# A nanobody interface on an S1 motif domain

A phenylalanine on a loop marks this site on the S1 motif domain-containing protein from Gammaproteobacteria, with a second phenylalanine on a nearby strand. All structures and effects here are computed by comparing predicted complexes, and none is measured.

Target: MTERRAEDASRDLVAAYKCRFMADHVGEEFEGMVSGVTAFGLFITLDQGLVDGLIHVSSLKNDYYHYDPVMQRLTAEHSQERFALGDRMMVKVVRVDVQDRKIDFELVCRV

Starting nanobody: EVQLVESGGGLVQAGGSLRLSCVASGINVRTSLLAWYRQPPGNERDWVATIYEDRTKYADSVKGRFTVSRDNAKNTLYLQMNSLEPEDTATYYCWDEWEKIWGQGTLVTVSS

Folding the sequences together gives this model.
């Protein structure tokens, strides 16, 4: 029990540190991979598991994005551009909410 | 510890309405990326709706009949289900996309 509380506290400190680190790097670009697909965007895990963040669909091209939860894919209605699990990309840090430990990215380019 | 607890399920006649609740603790519903899923008997979980900030999206099968909303003061997510059909019979779950946490589910049964 005590070990698990210590592990949880250690994990929280690491997550808080990573988030505060990223807050100093707003505007910087990093490479990562799509680790999750949702109706409103893409979760990106930066290389070496540094942090996770969200690309919101509104920051992608001005298009309607169809969400396929089975295939874990977003598809643009007009451009037909697809985003799926495992896609690699460069992202830019655009906002960090240190209190909630949430990081917003925007897409720079596909890799 | 993050917890999501669904309630409000029950038996309802086709054409009827029901409102489900998902009470959250350990997260702030206002800033969370939250979804409703459902699992029909003997089938996989299907996406129903997602809410993030002031935006919502719905699966085609429920669009126009279901409305997702939240009450930030009660830290609660809602699913208003209208014009229910027997095909809506399922266990309904709320889901937090960031935390990757499911609730325990609430059963909705729609009879003919």
């Amino acid at each position: 029990m005590t070990e698990r509380r210590a592990e949880d506290a250690s994990r929280d400190l690491v997550a808080a540190y990573k988030c505060r680190f990223m807050a100093d790097h707003v505007g910087e670009e990093f490479e990562g991979m799509v680790s999750g697909v949702t109706a409103f965007g893409l979760f990106i895990t930066l290389d070496q598991g540094l942090v996770d963040g969200l690309i919101h669909v509104s920051s992608l091209k001005n298009d309607y994005y169809h969400y396929d939860p089975v295939m874990q894919r977003l598809t643009a209605e007009h451009s037909q551009e697809r985003f799926a699990l495992g896609d690699r990309m460069m992202v830019k840090v655009v906002r960090v909410d240190v209190q909630d430990r949430k990081i917003d990215f925007e897409l720079v380019c596909r890799v | 510890e993050v917890q999501l607890v669904e309630s409000g399920g029950g038996l309802v006649q086709a054409g009827g309405s029901l409102r489900l609740s998902c009470v959250a603790s350990g997260i702030n519903v206002r800033t969370s990326l939250l979804a409703w899923y459902r699992q029909p008997p003997g089938n996989e979980r299907d996406w129903v709706a997602t809410i993030y900030e002031d935006r919502t999206k719905y699966a085609d099968s429920v669009k126009g009949r279901f409305t997702v909303s939240r009450d930030n003061a009660k830290n609660t997510l809602y699913l208003q289900m209208n014009s229910l059909e027997p095909e809506d019979t399922a266990t309904y779950y709320c889901w937090d996309e960031w935390e990757k946490i499911w609730g325990q589910g609430t059963l909705v049964t729609v009879s003919s």

Numbering is sequential along each chain and follows no antibody scheme. Each round mutates the reference, the best design so far, and is judged against it.

## CDR2 and CDR3 at the two phenylalanines

Round 1 makes T50A in CDR2, where the binder's Thr50 rests against target Ala39 and Phe40. Predicted affinity is about the same, and the reference stands. Ala50 keeps only the Phe40 contact, suggesting that touching Ala39 from here adds little.

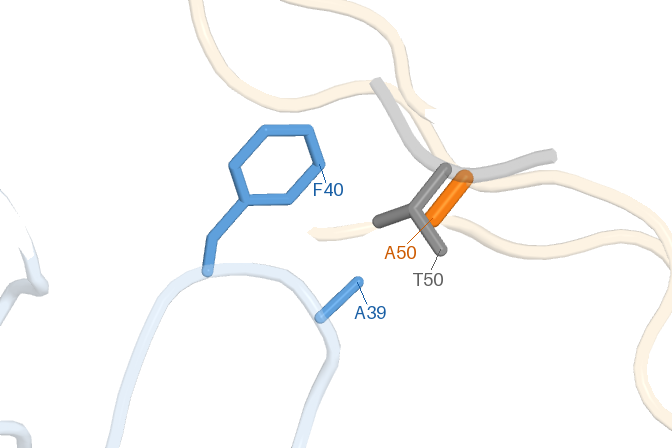
T50A beside target Ala39 and Phe40, with the old side chain gray, the new one orange and target residues blue. The close-ups each come from a single predicted structure, whose polar contacts are dashed; only those that persist from model to model count as bonds in the text.

Round 2 tests W98M in CDR3, whose tryptophan lies against target Phe43, Gly53, Leu54 and Lys102. The model finds the variant far less likely to bind, so Trp98 stays. No reliable complex emerges, perhaps because a flexible methionine cannot cover the patch spanned by the broad indole ring.

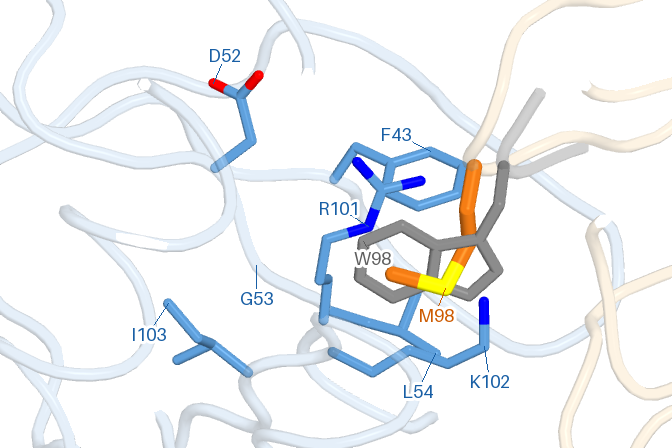
W98M with target Phe43, Gly53, Leu54 and Lys102.

Round 3 combines S32T, Y52H and E97Y. Ser32 in CDR1 grazes target Lys102, Tyr52 meets target Phe40 and His56, and Glu97 lies on target Thr38 and Phe43. The set is expected to enhance affinity and becomes the reference. Thr32 and Tyr97 keep their predecessors' partners, while His52 stays on Phe40 and hydrogen-bonds to His56. Elsewhere, binder Trp98 reaches target Ile103, binder Lys100 forms a salt bridge with target Asp52, and binder Thr50 leaves Ala39. The new polar contacts and the ring at 97 may all help, but their shares cannot be separated.

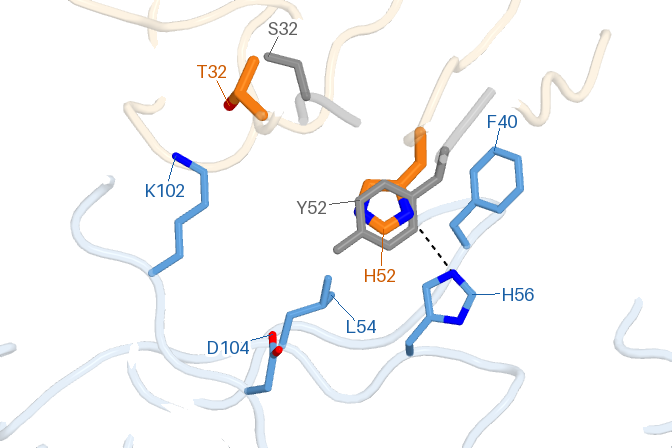
Y52H and S32T with target Phe40, His56 and Lys102.

Round 4 introduces H52Y, K57Q and E99F. His52 touches Phe40 and bonds to His56, Lys57 contacts Ala39 and Phe40 while hydrogen-bonding to the Ala39 backbone, and Glu99 pairs with target Arg101. A large drop in affinity is predicted, and the set is discarded. Tyr52 touches Phe40, Leu54 and His56, Gln57 stays on Ala39 and Phe40, and Phe99 leans on Arg101. Binder Gly26 gains a backbone hydrogen bond to Arg101, while framework Trp47 loses Ala39. Losing both original hydrogen bonds and the salt bridge plausibly outweighs the new contacts.

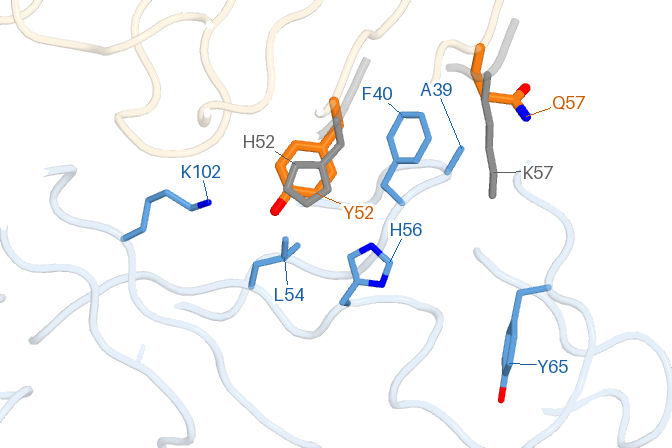
H52Y and K57Q with target Ala39, Phe40, Leu54 and His56.

Round 5 makes R55D, replacing a CDR2 arginine that lies against Phe40. By the model, binding is more likely, and Asp55 is carried forward. It also touches Phe40, so the contacts do not explain the gain; shedding a long, positive side chain may be what helps.

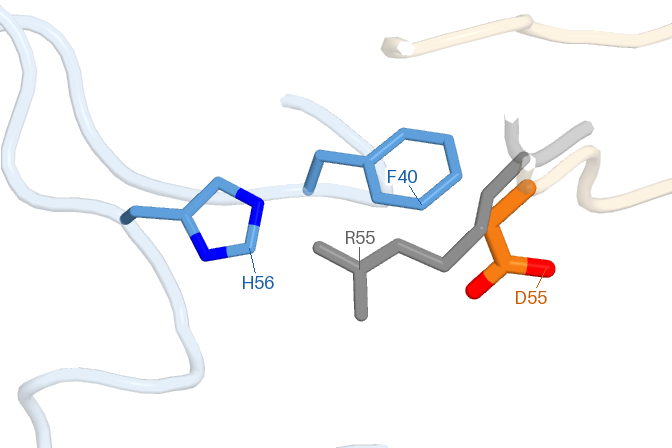
R55D near target Phe40 and His56.

## CDR1 and CDR3 around Lys102 and Leu54

Round 6 applies T32S to a threonine that only brushes target Lys102. Expected affinity hardly moves, and Thr32 remains. Serine makes the same marginal contact, so the extra methyl group seems unimportant.

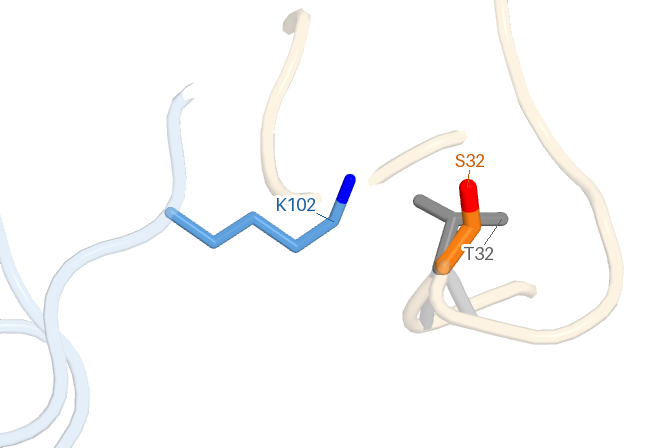
T32S beside target Lys102.

Round 7 joins T32S with H52Y and E99H. Thr32 skims Lys102, His52 contacts Phe40 and bonds to His56, and Glu99 has no persistent partner in this reference. The combination is expected to reduce affinity and is not kept. Ser32 still skims Lys102, His99 finds no stable partner, and Tyr52 touches Phe40 and His56 without the hydrogen bond. Since T32S alone is neutral, the cost probably arises at 52 or 99.

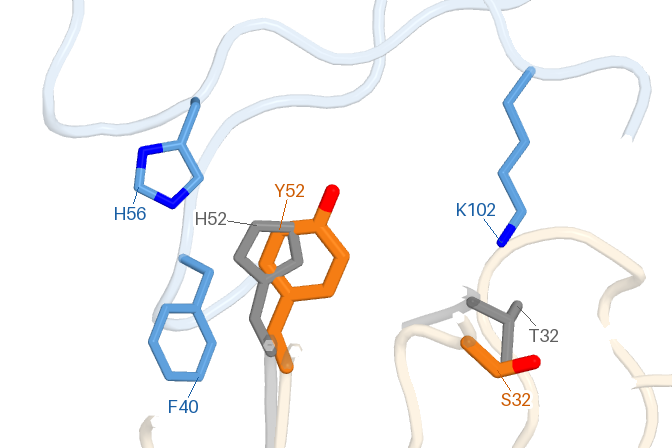
H52Y and T32S with target Phe40, His56 and Lys102.

Round 8 tests L33M in CDR1, where leucine contacts target Thr38, Phe40 and Phe43. Predicted affinity rises, and Met33 enters the reference. It keeps Thr38 and Phe43 and trades Phe40 for Leu54. The longer, unbranched chain probably fits this hydrophobic strand surface better.

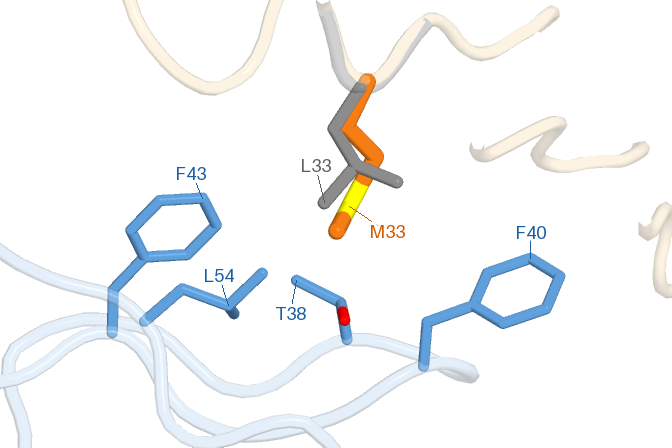
L33M among target Thr38, Phe40, Phe43 and Leu54.

Round 9 makes W98I, at a tryptophan now covering target Phe43, Gly53, Leu54, Lys102 and Ile103. The mutation is expected to reduce affinity sharply and is dropped. Isoleucine reaches only Phe43. Taken with the methionine result, this suggests that hydrophobicity is not enough without a wide, flat ring.

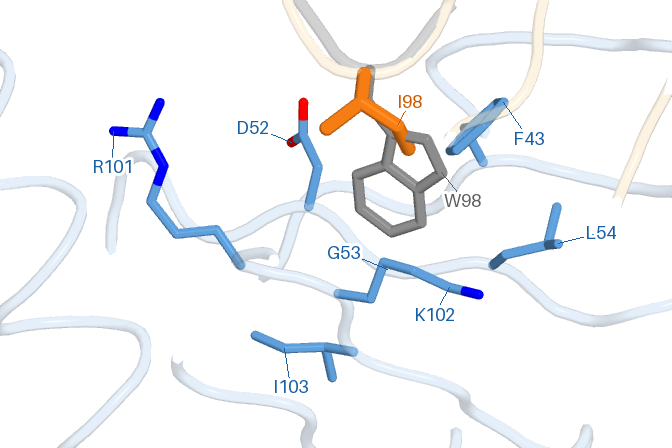
W98I with target Phe43, Gly53, Leu54, Lys102 and Ile103.

## The Phe40 loop and the acidic residues

Round 10 combines D55S, K57I and Y97A. Asp55 touches Phe40, Lys57 lies along Ala39 and Phe40 with its backbone hydrogen bond, and Tyr97 covers Thr38 and Phe43. Binding becomes far less likely in the model, and the reference holds. The variant cannot be placed with confidence. Isoleucine's side chain cannot donate the hydrogen bond and alanine lacks the ring, so either loss could contribute.

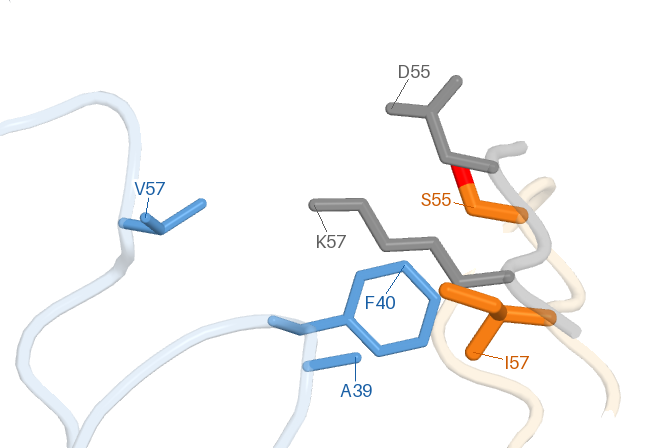
K57I and D55S with target Ala39, Phe40 and Val57.

Round 11 brings T31I, T32V and K100N. Binder Thr31 hydrogen-bonds to target Asp100, Thr32 grazes Lys102, and binder Lys100 pairs with target Asp52. Much weaker binding is predicted, and none of the mutations is retained. There is no dependable structure to inspect, but removing a hydroxyl and a positive charge may leave both aspartates without partners.

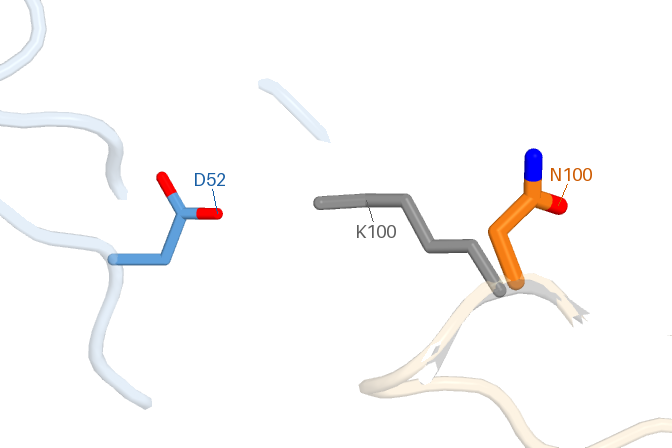
K100N near target Asp52, with the variant laid onto the earlier design's pose.

Round 12 tries D55S alone, at the aspartate beside Phe40. The model rates binding about equally likely, so Asp55 stays. Serine keeps the contact, which suggests that negative charge is unnecessary here and points to K57I, Y97A or both as the cost in round 10.

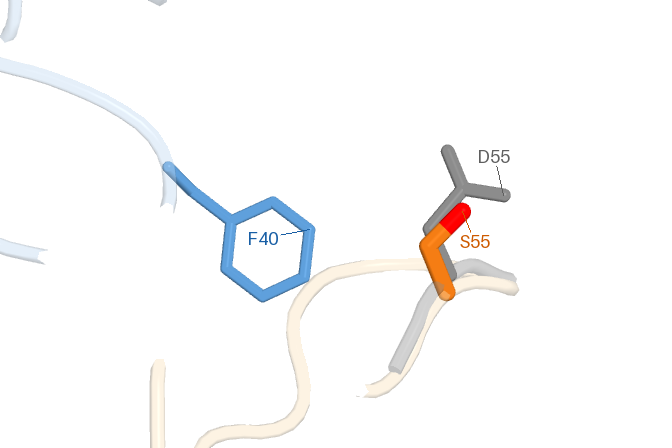
D55S beside target Phe40.

Round 13 makes H52Y, D55W and Y97D. In this reference His52 and Asp55 simply rest on Phe40, and Tyr97 on Thr38 and Phe43. The set is expected to reduce affinity greatly and is abandoned. The model settles on no clear arrangement. Crowding around Phe40 and a carboxylate facing Phe43 are both possible causes.

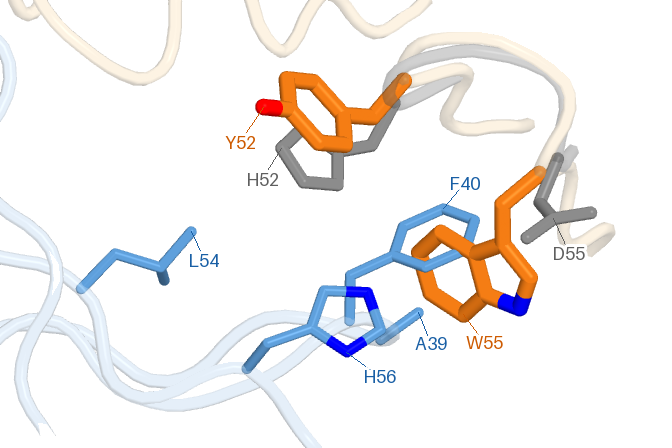
D55W and H52Y with target Ala39, Phe40, Leu54 and His56, overlaid on the earlier design's pose.

## Thr38, Phe43 and the loop between them

Round 14 applies Y97S to the tyrosine over Thr38 and Phe43. Modelled affinity falls, and Tyr97 is retained. Serine touches only Phe43, binder Met33 picks up Phe40, and the salt bridge from binder Lys100 to target Asp52 disappears. The ring may both cover the strands and steady the rest of CDR3.

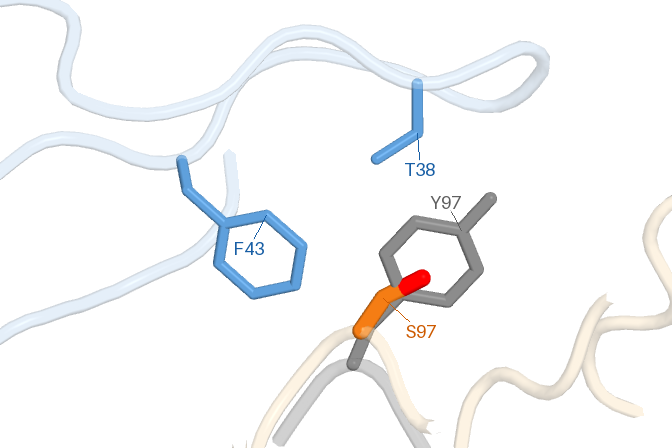
Y97S with target Thr38 and Phe43.

Round 15 combines T31S, M33F and W98Y. Thr31 bonds to target Asp100, Met33 contacts Thr38, Phe43 and Leu54, and Trp98 spans its patch from Phe43 to Ile103. This variant is far less likely to bind, by the model, and is set aside. Ser31 keeps its bond and adds a backbone hydrogen bond to Lys102, and Phe33 adds Phe40, but Tyr98 retains only Phe43 and Lys102. Lost coverage at 98 would fit the earlier rounds, although the other mutations may share the blame.

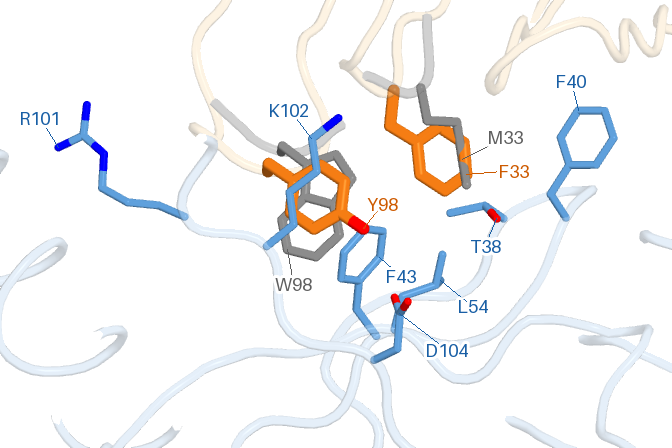
W98Y and M33F with target Thr38, Phe40, Phe43, Leu54 and Lys102.

Round 16 tests D55N, again at the aspartate touching Phe40. No appreciable change in affinity is expected, and the reference stands. Asparagine preserves the contact, further suggesting that a short polar residue suffices.

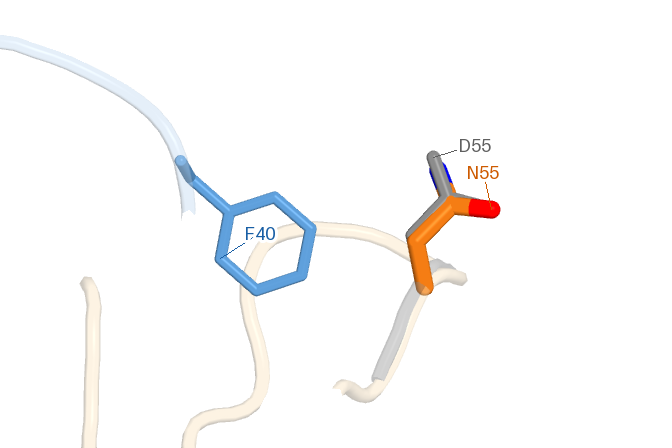
D55N beside target Phe40.

Round 17 makes Y97R, exchanging the ring that lies on Thr38 and Phe43. Predicted affinity drops steeply, so tyrosine stays. No trustworthy binding geometry results. A long cationic side chain probably suits this largely nonpolar surface poorly.

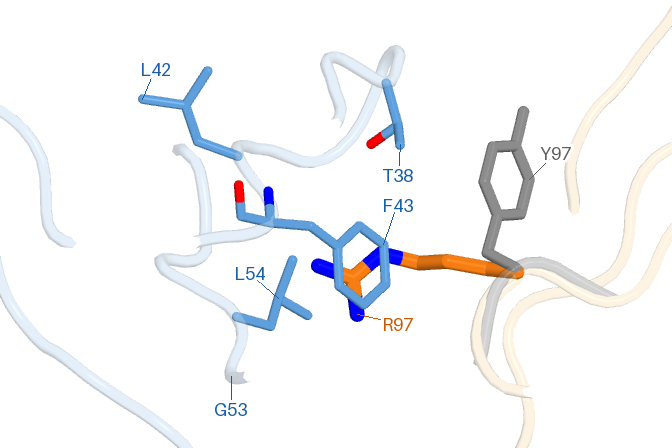
Y97R with target Thr38, Phe43 and Leu54, superimposed on the earlier design's pose.

## The whole interface

The best design is the reference from round 8, carrying S32T, L33M, Y52H, R55D and E97Y. Its interface is modelled with confidence, and it is predicted to be far more likely to bind than the starting nanobody.

Final nanobody: EVQLVESGGGLVQAGGSLRLSCVASGINVRTTMLAWYRQPPGNERDWVATIHEDDTKYADSVKGRFTVSRDNAKNTLYLQMNSLEPEDTATYYCWDYWEKIWGQGTLVTVSS

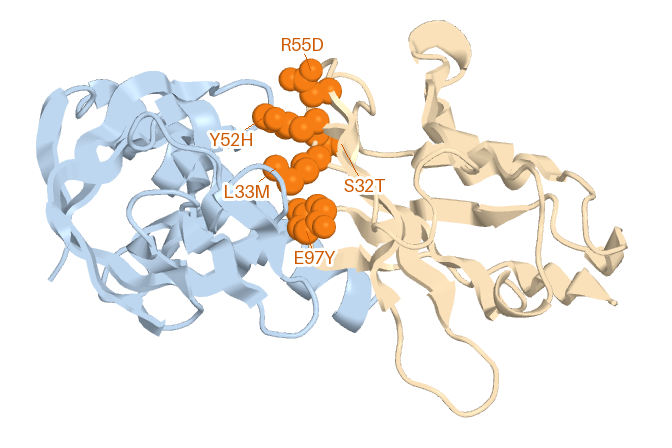
The final complex, with the target pale blue, the binder pale orange and side chains that differ from the start as orange spheres.

The predictions favor broad hydrophobic coverage around target Phe43 and Leu54, supplied by tryptophan at binder position 98, tyrosine at 97 and methionine at 33. Around target Phe40, they favor a short polar residue at 55 over arginine, and accept threonine or alanine at 50. Framework Trp47 lies on target Ala39, Tyr67 and Pro69 but is untested.

On evidence from combined mutations only, they also favor keeping binder His52 beside Phe40, Lys57 at the Ala39 backbone, Thr31 at target Asp100 and Lys100 at target Asp52. The changes they most clearly disfavor are a smaller side chain at 98 and a small or charged one at 97.